# Mutating a nanobody against a CHAP domain-containing protein

Target, a CHAP domain-containing protein from Pseudomonadota: MVNVDEFADELRANAGKISQRQCATYVRKALAAGGANTDAHPAEAKNYGSLLARNGYSIVPIDEPERFIPKKGDIVVFQPAKGGNKAGHIQGYDGKNWVSDFVQTGFWPGPVYRRERPSYVVYRP

Starting nanobody, numbered sequentially along its chain: QVQLQESGGGSVQAGGSLRLSCVASGSIFRISDMDWYRQAPGKQRELVAGINRFGAADYGDFVKGRFTISRDNAKNTVYLQMDSLKPEDTAVYYCAAVLIRGGPIVGKYWGHGTQVTVSS

Here is the predicted structure of the unmutated complex.
Amino acid sequence: MVNVDEFADELRANAGKISQRQCATYVRKALAAGGANTDAHPAEAKNYGSLLARNGYSIVPIDEPERFIPKKGDIVVFQPAKGGNKAGHIQGYDGKNWVSDFVQTGFWPGPVYRRERPSYVVYRP
Amino acid sequence: QVQLQESGGGSVQAGGSLRLSCVASGSIFRISDMDWYRQAPGKQRELVAGINRFGAADYGDFVKGRFTISRDNAKNTVYLQMDSLKPEDTAVYYCAAVLIRGGPIVGKYWGHGTQVTVSS
Repeated sequence: MVNVDEFADELRANAGKISQRQCATYVRKALAAGGANTDAHPAEAKNYGSLLARNGYSIVPIDEPERFIPKKGDIVVFQPAKGGNKAGHIQGYDGKNWVSDFVQTGFWPGPVYRRERPSYVVYRP
Repeated sequence: QVQLQESGGGSVQAGGSLRLSCVASGSIFRISDMDWYRQAPGKQRELVAGINRFGAADYGDFVKGRFTISRDNAKNTVYLQMDSLKPEDTAVYYCAAVLIRGGPIVGKYWGHGTQVTVSS
């Protein structure tokens, strides 16, 4: 059972100064701080669904990502957007903001993802 | 009421540098994500760089480390430092301000553009 308070605290503490290329590393470290087993983790953010599933995360279906009401500890895994990082993207909700290796303004990590709207899956512990 | 004014465009030889500025009027700059776009004749407008209201930056693939976006909230200004310019960077460059409130975009504002011309 992942401790969402420890996850969120670690995620927020490390964010805000680091490039997008490190989102998987940052979210993974926060998962570990929350008590998740991150052994044998995937290399790329886009493949993190299996790691989350074996740590007891369930998929949350949503229709309108911009109007989705997240809960602390929610995680989104994105497939790559055209013009973005080929590894995809992963982010966690800290209770106030979506956070990866930086603090995001909204559900989409930036203007490329907001424009391209690649597929994604929302996970909840 | 939100107006964006770009400056710093001009002509430069390949390999040169330019620094674009975009000054926002009104009080919404500090709560806006700021983007630079460009459009060459006959081409679609494309994202060059964006910087969110917290200072996190993102770049289009073609930039490849040559451009740097930054913002100065005290001056209500976003900058685009363009180094190692190539003729294919020739375009009109536009500043945009994007307001996101609670989740959805609630406003998007565009500047008038500034011409950048890079000769071989």

All structures and outcomes here are computed predictions, and none has been checked by experiment.

## Step 1

What do D58E in CDR2 and K108E in CDR3 do to the starting nanobody?

Prediction: They are predicted to improve binding and are carried forward. D58 had no lasting contact, whereas the longer E58 rests against target P111. Position 108 has no stable partner before or after. Binder A57 gains a backbone hydrogen bond with target K17, and binder D61 a salt bridge with target R21, while binder D33 loses its bridge to target R114. Neither mutation can be credited alone.

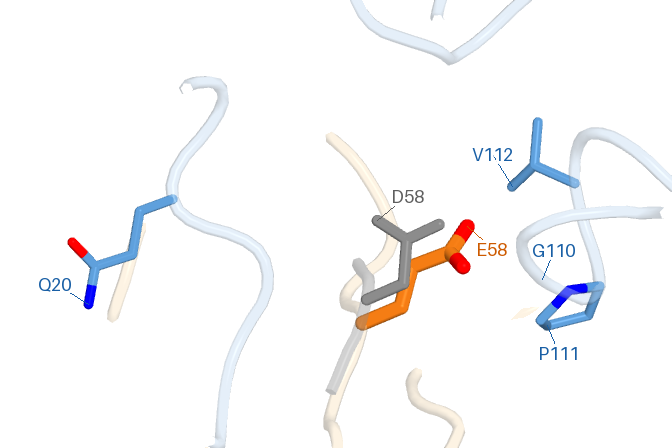
D58E, with the old side chain gray, the new one orange and target Q20, G110, P111 and V112 blue. In every panel, a dashed line is a polar contact in that particular model; a bond that most other predictions lack is treated as absent in the text.

## Step 2

How does adding R53K in CDR2, with G103K and P104S in CDR3, affect binding?

Prediction: Binding is predicted to improve, making this the best design so far. K53 settles against target T105, which R53 only grazed. S104 gives up proline's contact with target E66, but K103 lies against target P65 and F107 and hydrogen-bonds to the P65 backbone. The backbone at binder positions 102 and 103 bonds to target F107 and W108, and binder D35 gains a salt bridge with target R114. Replacing the rigid proline may help the loop reseat.

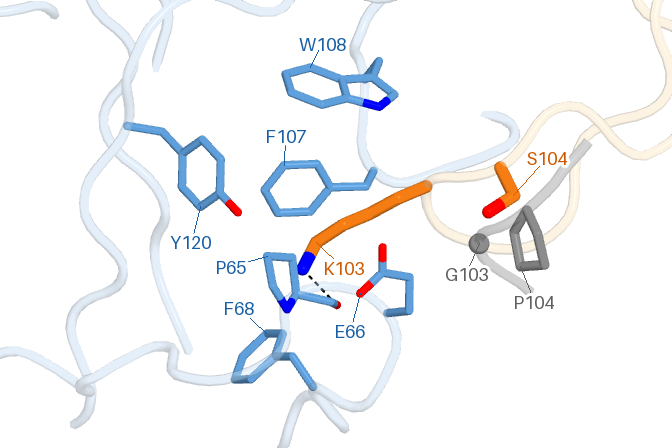
G103K and P104S beside target P65, E66, F107 and W108.

## Step 3

What follows from D35Q in CDR1 and I105D in CDR3?

Prediction: The pair is predicted to impair binding severely and is dropped. D35 lay against target P111 and paired with target R114, which binder I105 also contacted. The variant cannot be placed reliably. Losing both a charge partner and a nonpolar neighbor for that arginine is a plausible cause.

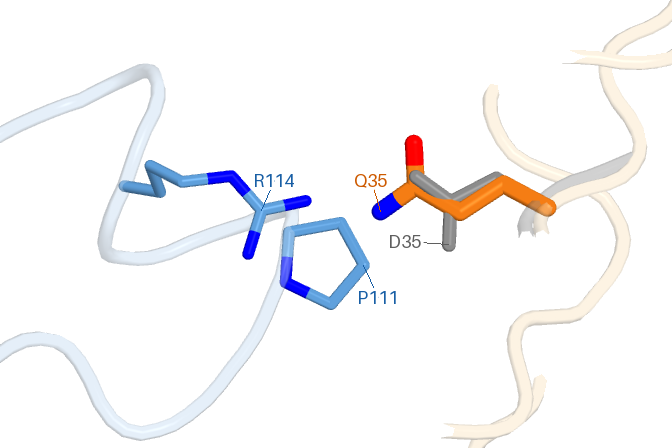
D35Q overlaid on the earlier pose, with target P111 and R114.

## Step 4

How does the nanobody fare with A56W and A57L in CDR2?

Prediction: These mutations are predicted to impair binding greatly, so both alanines stay. A56 sat against target F102, and tryptophan also reaches target G16 and V103. Position 57, however, loses its backbone hydrogen bonds with target K17 and S19. The added bulk may push the backbones apart.

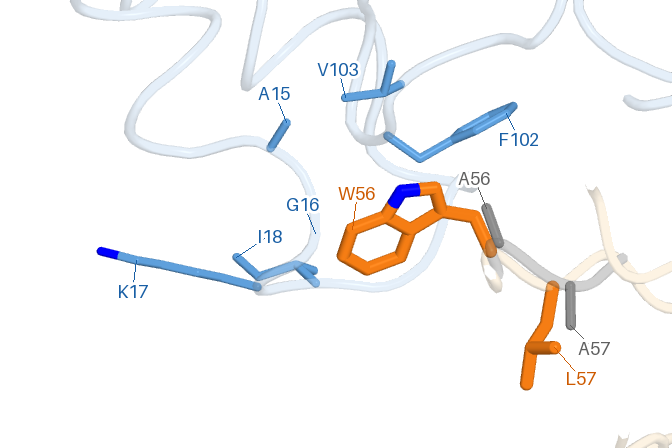
A56W and A57L near target G16, K17, F102 and V103.

## Step 5

What happens when G55D and Y59W in CDR2 accompany I105E?

Prediction: Binding is predicted to be sharply impaired, and the set is discarded. Position 55 still only brushes target K17, and W59 grazes target I18 as well as R21. E105 hardly reaches target R114 despite its opposite charge, and binder K103 loses its hydrogen bond to target P65. Isoleucine's nonpolar packing may suit this spot better than an acid does.

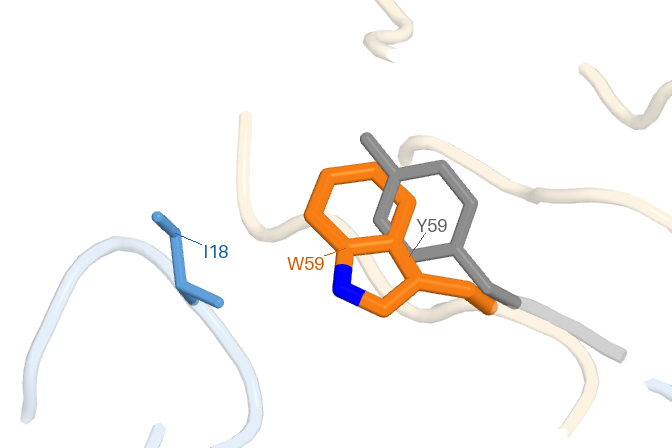
Y59W beside target I18.

## Step 6

What is the effect of I31E in CDR1 together with A56G and K103G?

Prediction: The combination is predicted to impair binding and is not kept. Position 31 has no lasting contact either way. G56 only skims target F102, and G103 loses lysine's contacts with target P65, F107 and W108. Also gone are the links from binder D35, K53 and G102 to target R114, T105 and F107, respectively. This step cannot separate the mutations' effects.

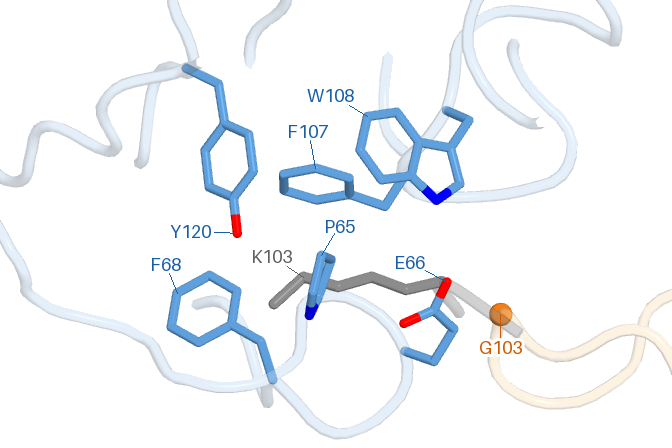
K103G with target P65, E66, F107 and W108.

## Step 7

How do A56G, E58D and I105P compare with the best design so far?

Prediction: They are predicted to impair binding heavily and are set aside. Beforehand, A56 met target F102, E58 lightly touched target G110 through V112, and I105 leaned on target R114. No dependable arrangement emerges afterward. Shorter side chains may remove packing, and proline may distort CDR3.

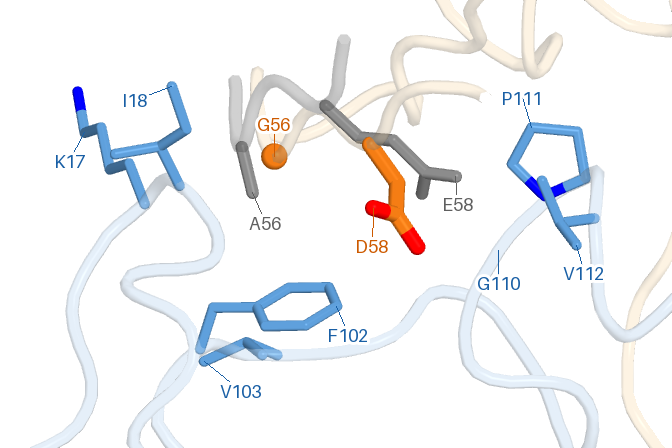
A56G and E58D near target F102, G110, P111 and V112.

## Step 8

What comes of combining D33E and D35V in CDR1 with K103H?

Prediction: Impaired binding is predicted, so the step 2 design stays. E33 reaches target P111 and takes over the salt bridge to target R114 that V35 cannot make, but gives up aspartate's hydrogen bond to target T105. Binder K53 also loses its packing there. H103 keeps much of lysine's contact, including the bond to target P65. The weakened hold on target T105 may contribute to the decline.

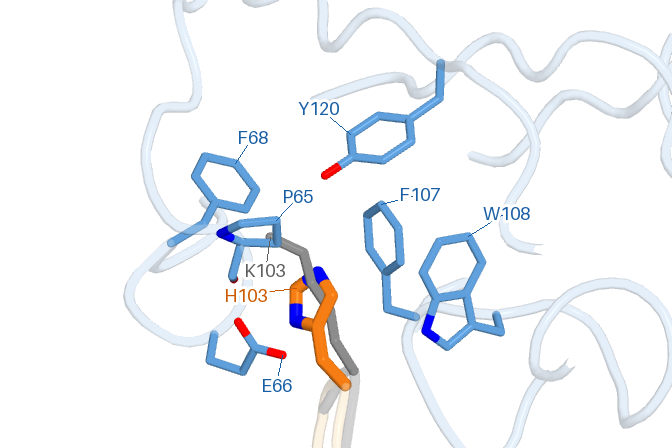
K103H beside target P65, E66 and F107.

## Step 9

Where do A56L, E58R and the CDR3 mutation I100L lead?

Prediction: Together they are predicted to impair binding strongly, and none is retained. I100 had rested against target T105 and R114, but the new contacts are too uncertain to describe. L56 could crowd target F102, while R58 reverses a charge facing a site rich in basic residues.

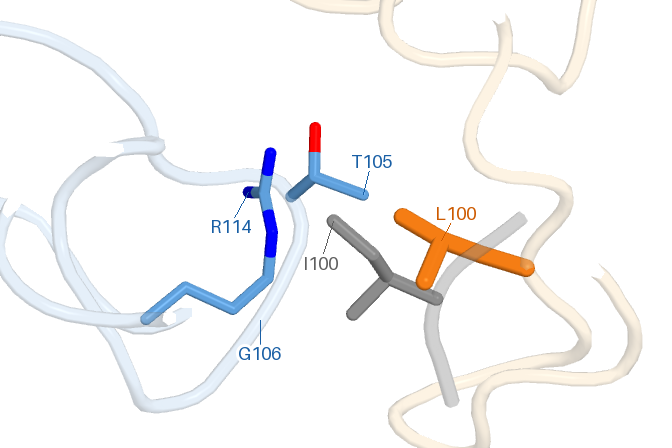
I100L superimposed on the earlier pose, with target T105, G106 and R114.

## Step 10

What if the nanobody carries D35N, E58I and K103Y?

Prediction: This set is predicted to impair binding severely and is rejected. The modelled complex is unreliable, leaving only the old contacts as clues. Asparagine keeps aspartate's size but cannot form its salt bridge with target R114. I58 removes another negative charge, and Y103 may not fit where lysine met target P65 and F107.

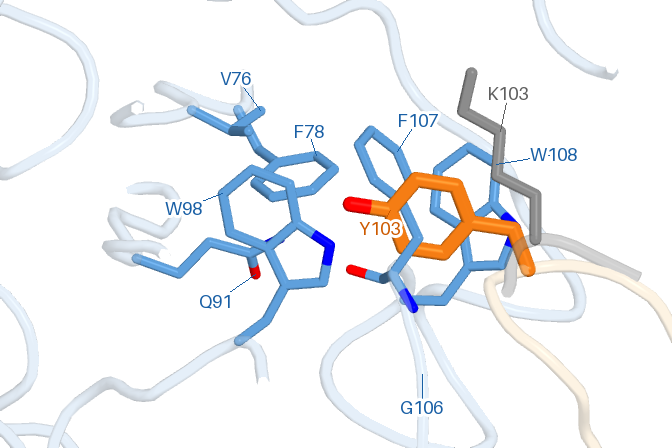
K103Y laid onto the earlier pose, among target V76, F78, W98, F107 and W108.

## Step 11

How does binding respond to D33F, D35N and A56F?

Prediction: It is predicted to be greatly impaired, leaving the best design so far unchanged. The CDR1 acids that engaged target T105 and R114 both disappear, and a large ring replaces the methyl group against target F102. Lost polar bonds and crowding are both possible causes, with no trustworthy structure to distinguish them.

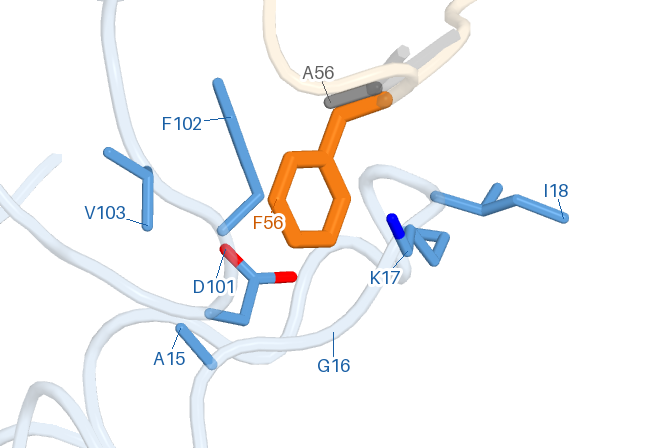
A56F overlaid on the earlier pose, near target G16, K17, F102 and V103.

## Step 12

What do D33N and the CDR2 mutation N52S bring?

Prediction: They are predicted to impair binding sharply and are not adopted. D33 hydrogen-bonded to target T105, and N52 to the backbone of target V103. The variant has no well-defined placement. Although both replacements are polar, serine may fall short, and neutral asparagine is a weaker hydrogen-bond acceptor than aspartate.

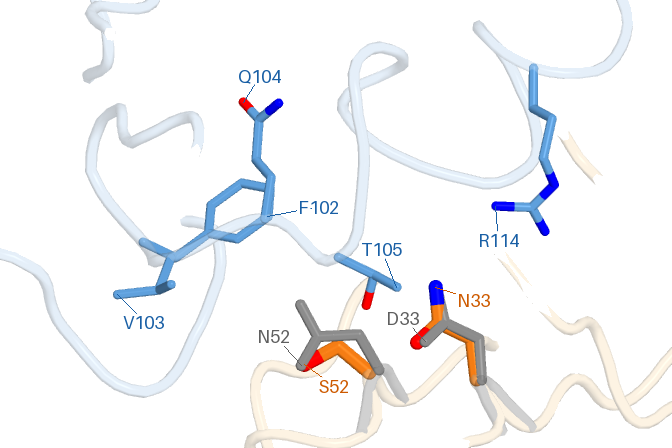
D33N and N52S on the earlier pose, with target V103, T105 and R114.

## Step 13

What results from I31E, I100F and K103G?

Prediction: The trio is predicted to improve binding and gives the new best design so far. F100 lies against target T105, giving up isoleucine's contact with target R114, which binder V98 now meets. E31 has no stable partner. G103 only brushes target T105 through F107, and binder G102 loses its backbone bond to target F107.

I31E and K103G also appeared in step 6, so the difference lies in gaining F100, keeping A56, or both. The contacts of binder K103 appear dispensable in this setting.

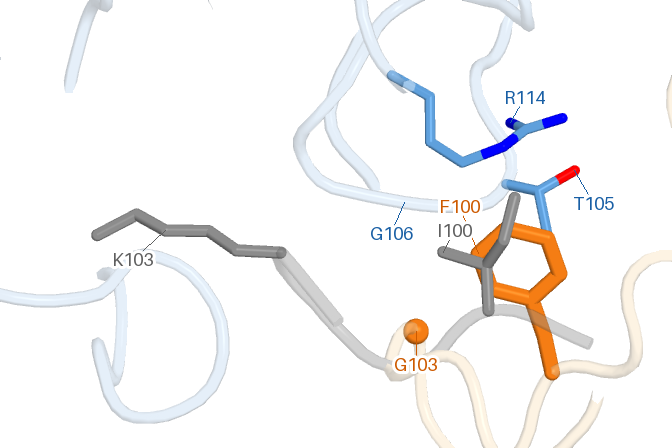
K103G and I100F, with the old binder laid onto the new pose, near target T105, G106 and R114.

## Step 14

How do D35E and F100K change the picture?

Prediction: Binding is predicted to be heavily impaired, so D35 and F100 remain. E35 preserves the contacts with target P111 and R114. K100 hydrogen-bonds to target T105 but brings a positive charge near target R114, which loses its salt bridge with binder D33 and its packing with binder V98. Repulsion is a likely contributor, though the longer E35 may also disturb the site.

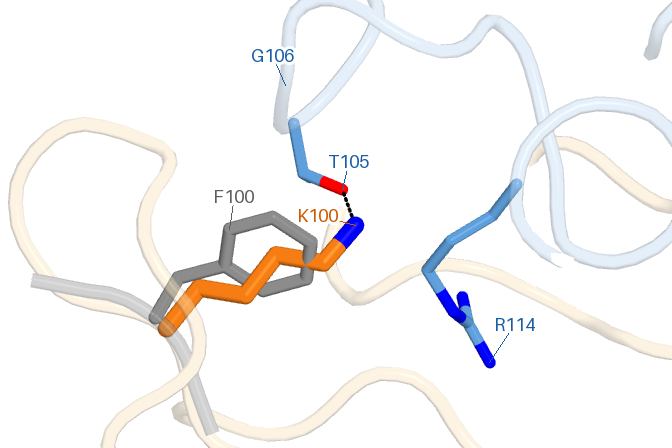
F100K beside target T105, G106 and R114.

## Step 15

What is expected from F100N with E108Y?

Prediction: The pair is predicted to impair binding strongly and is discarded. No reliable complex is obtained. Asparagine removes the ring that covered target T105. E108 had no lasting partner, so contacts do not explain any part its replacement plays.

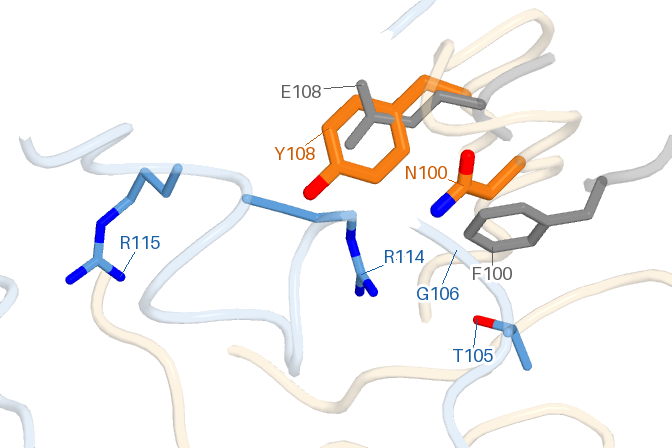
F100N and E108Y with target T105, G106, R114 and R115.

## Step 16

How does the design fare with D33Q and the CDR2 mutations K53R and F54G?

Prediction: They are predicted to impair binding greatly and are dropped. D33 engaged target T105 and R114, K53 touched target T105, and F54 covered target V103 and Q104 while its backbone bonded to target K17. The new placement is uncertain. Since the starting nanobody accommodated R53, losing the acid or the ring seems the likelier cause.

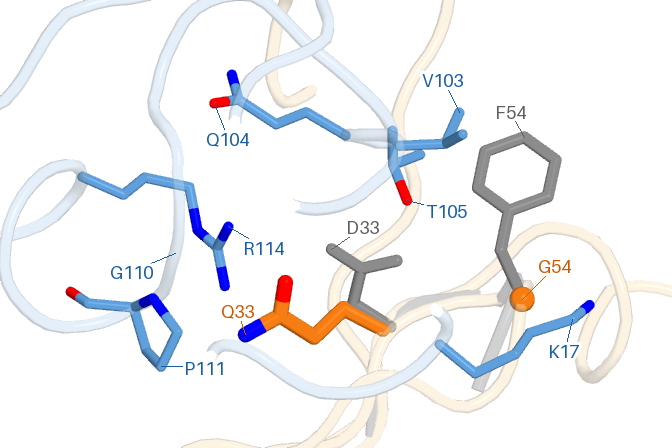
F54G and D33Q overlaid on the earlier pose, with target K17, V103, Q104, T105 and R114.

## What the predictions favor

The best design overall comes from step 13: QVQLQESGGGSVQAGGSLRLSCVASGSIFRESDMDWYRQAPGKQRELVAGINKFGAAEYGDFVKGRFTISRDNAKNTVYLQMDSLKPEDTAVYYCAAVLFRGGSIVGEYWGHGTQVTVSS

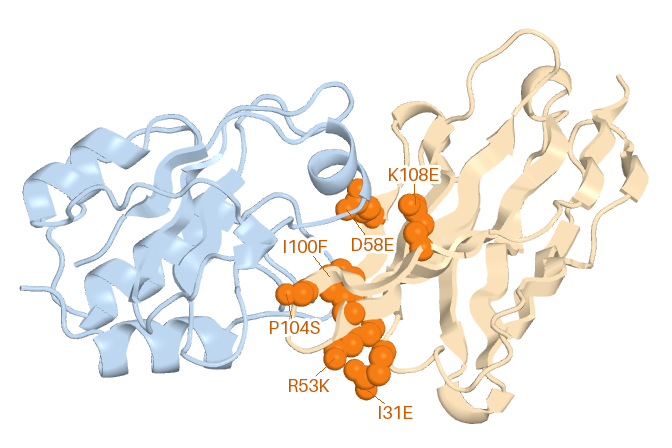
The whole final complex, with the target pale blue, the binder pale orange and side chains that differ from the start as orange spheres.

Its mutations, I31E, R53K, D58E, I100F, P104S and K108E, are together predicted to improve binding greatly over the start. Because mutations always came in groups, preferences at single positions are inferences.

Around target R114, the predictions favor short acids at binder D33 and D35, with nonpolar packing from V98 and I105. Along target F102 to T105, they favor a small alanine at binder position 56, aromatic rings at 54 and 100, packing from K53, and hydrogen bonds from N52 and D33. Binder D35, L47 and E58 meet target P111, while framework Y37 and D61 make polar links to target R115 and R21.

The predictions disfavor combinations that neutralize or lengthen the binder's CDR1 acids, put a positive charge near target R114, replace binder A56 with glycine or a bulky residue, or strip the nonpolar side chains from binder positions 54, 100 and 105.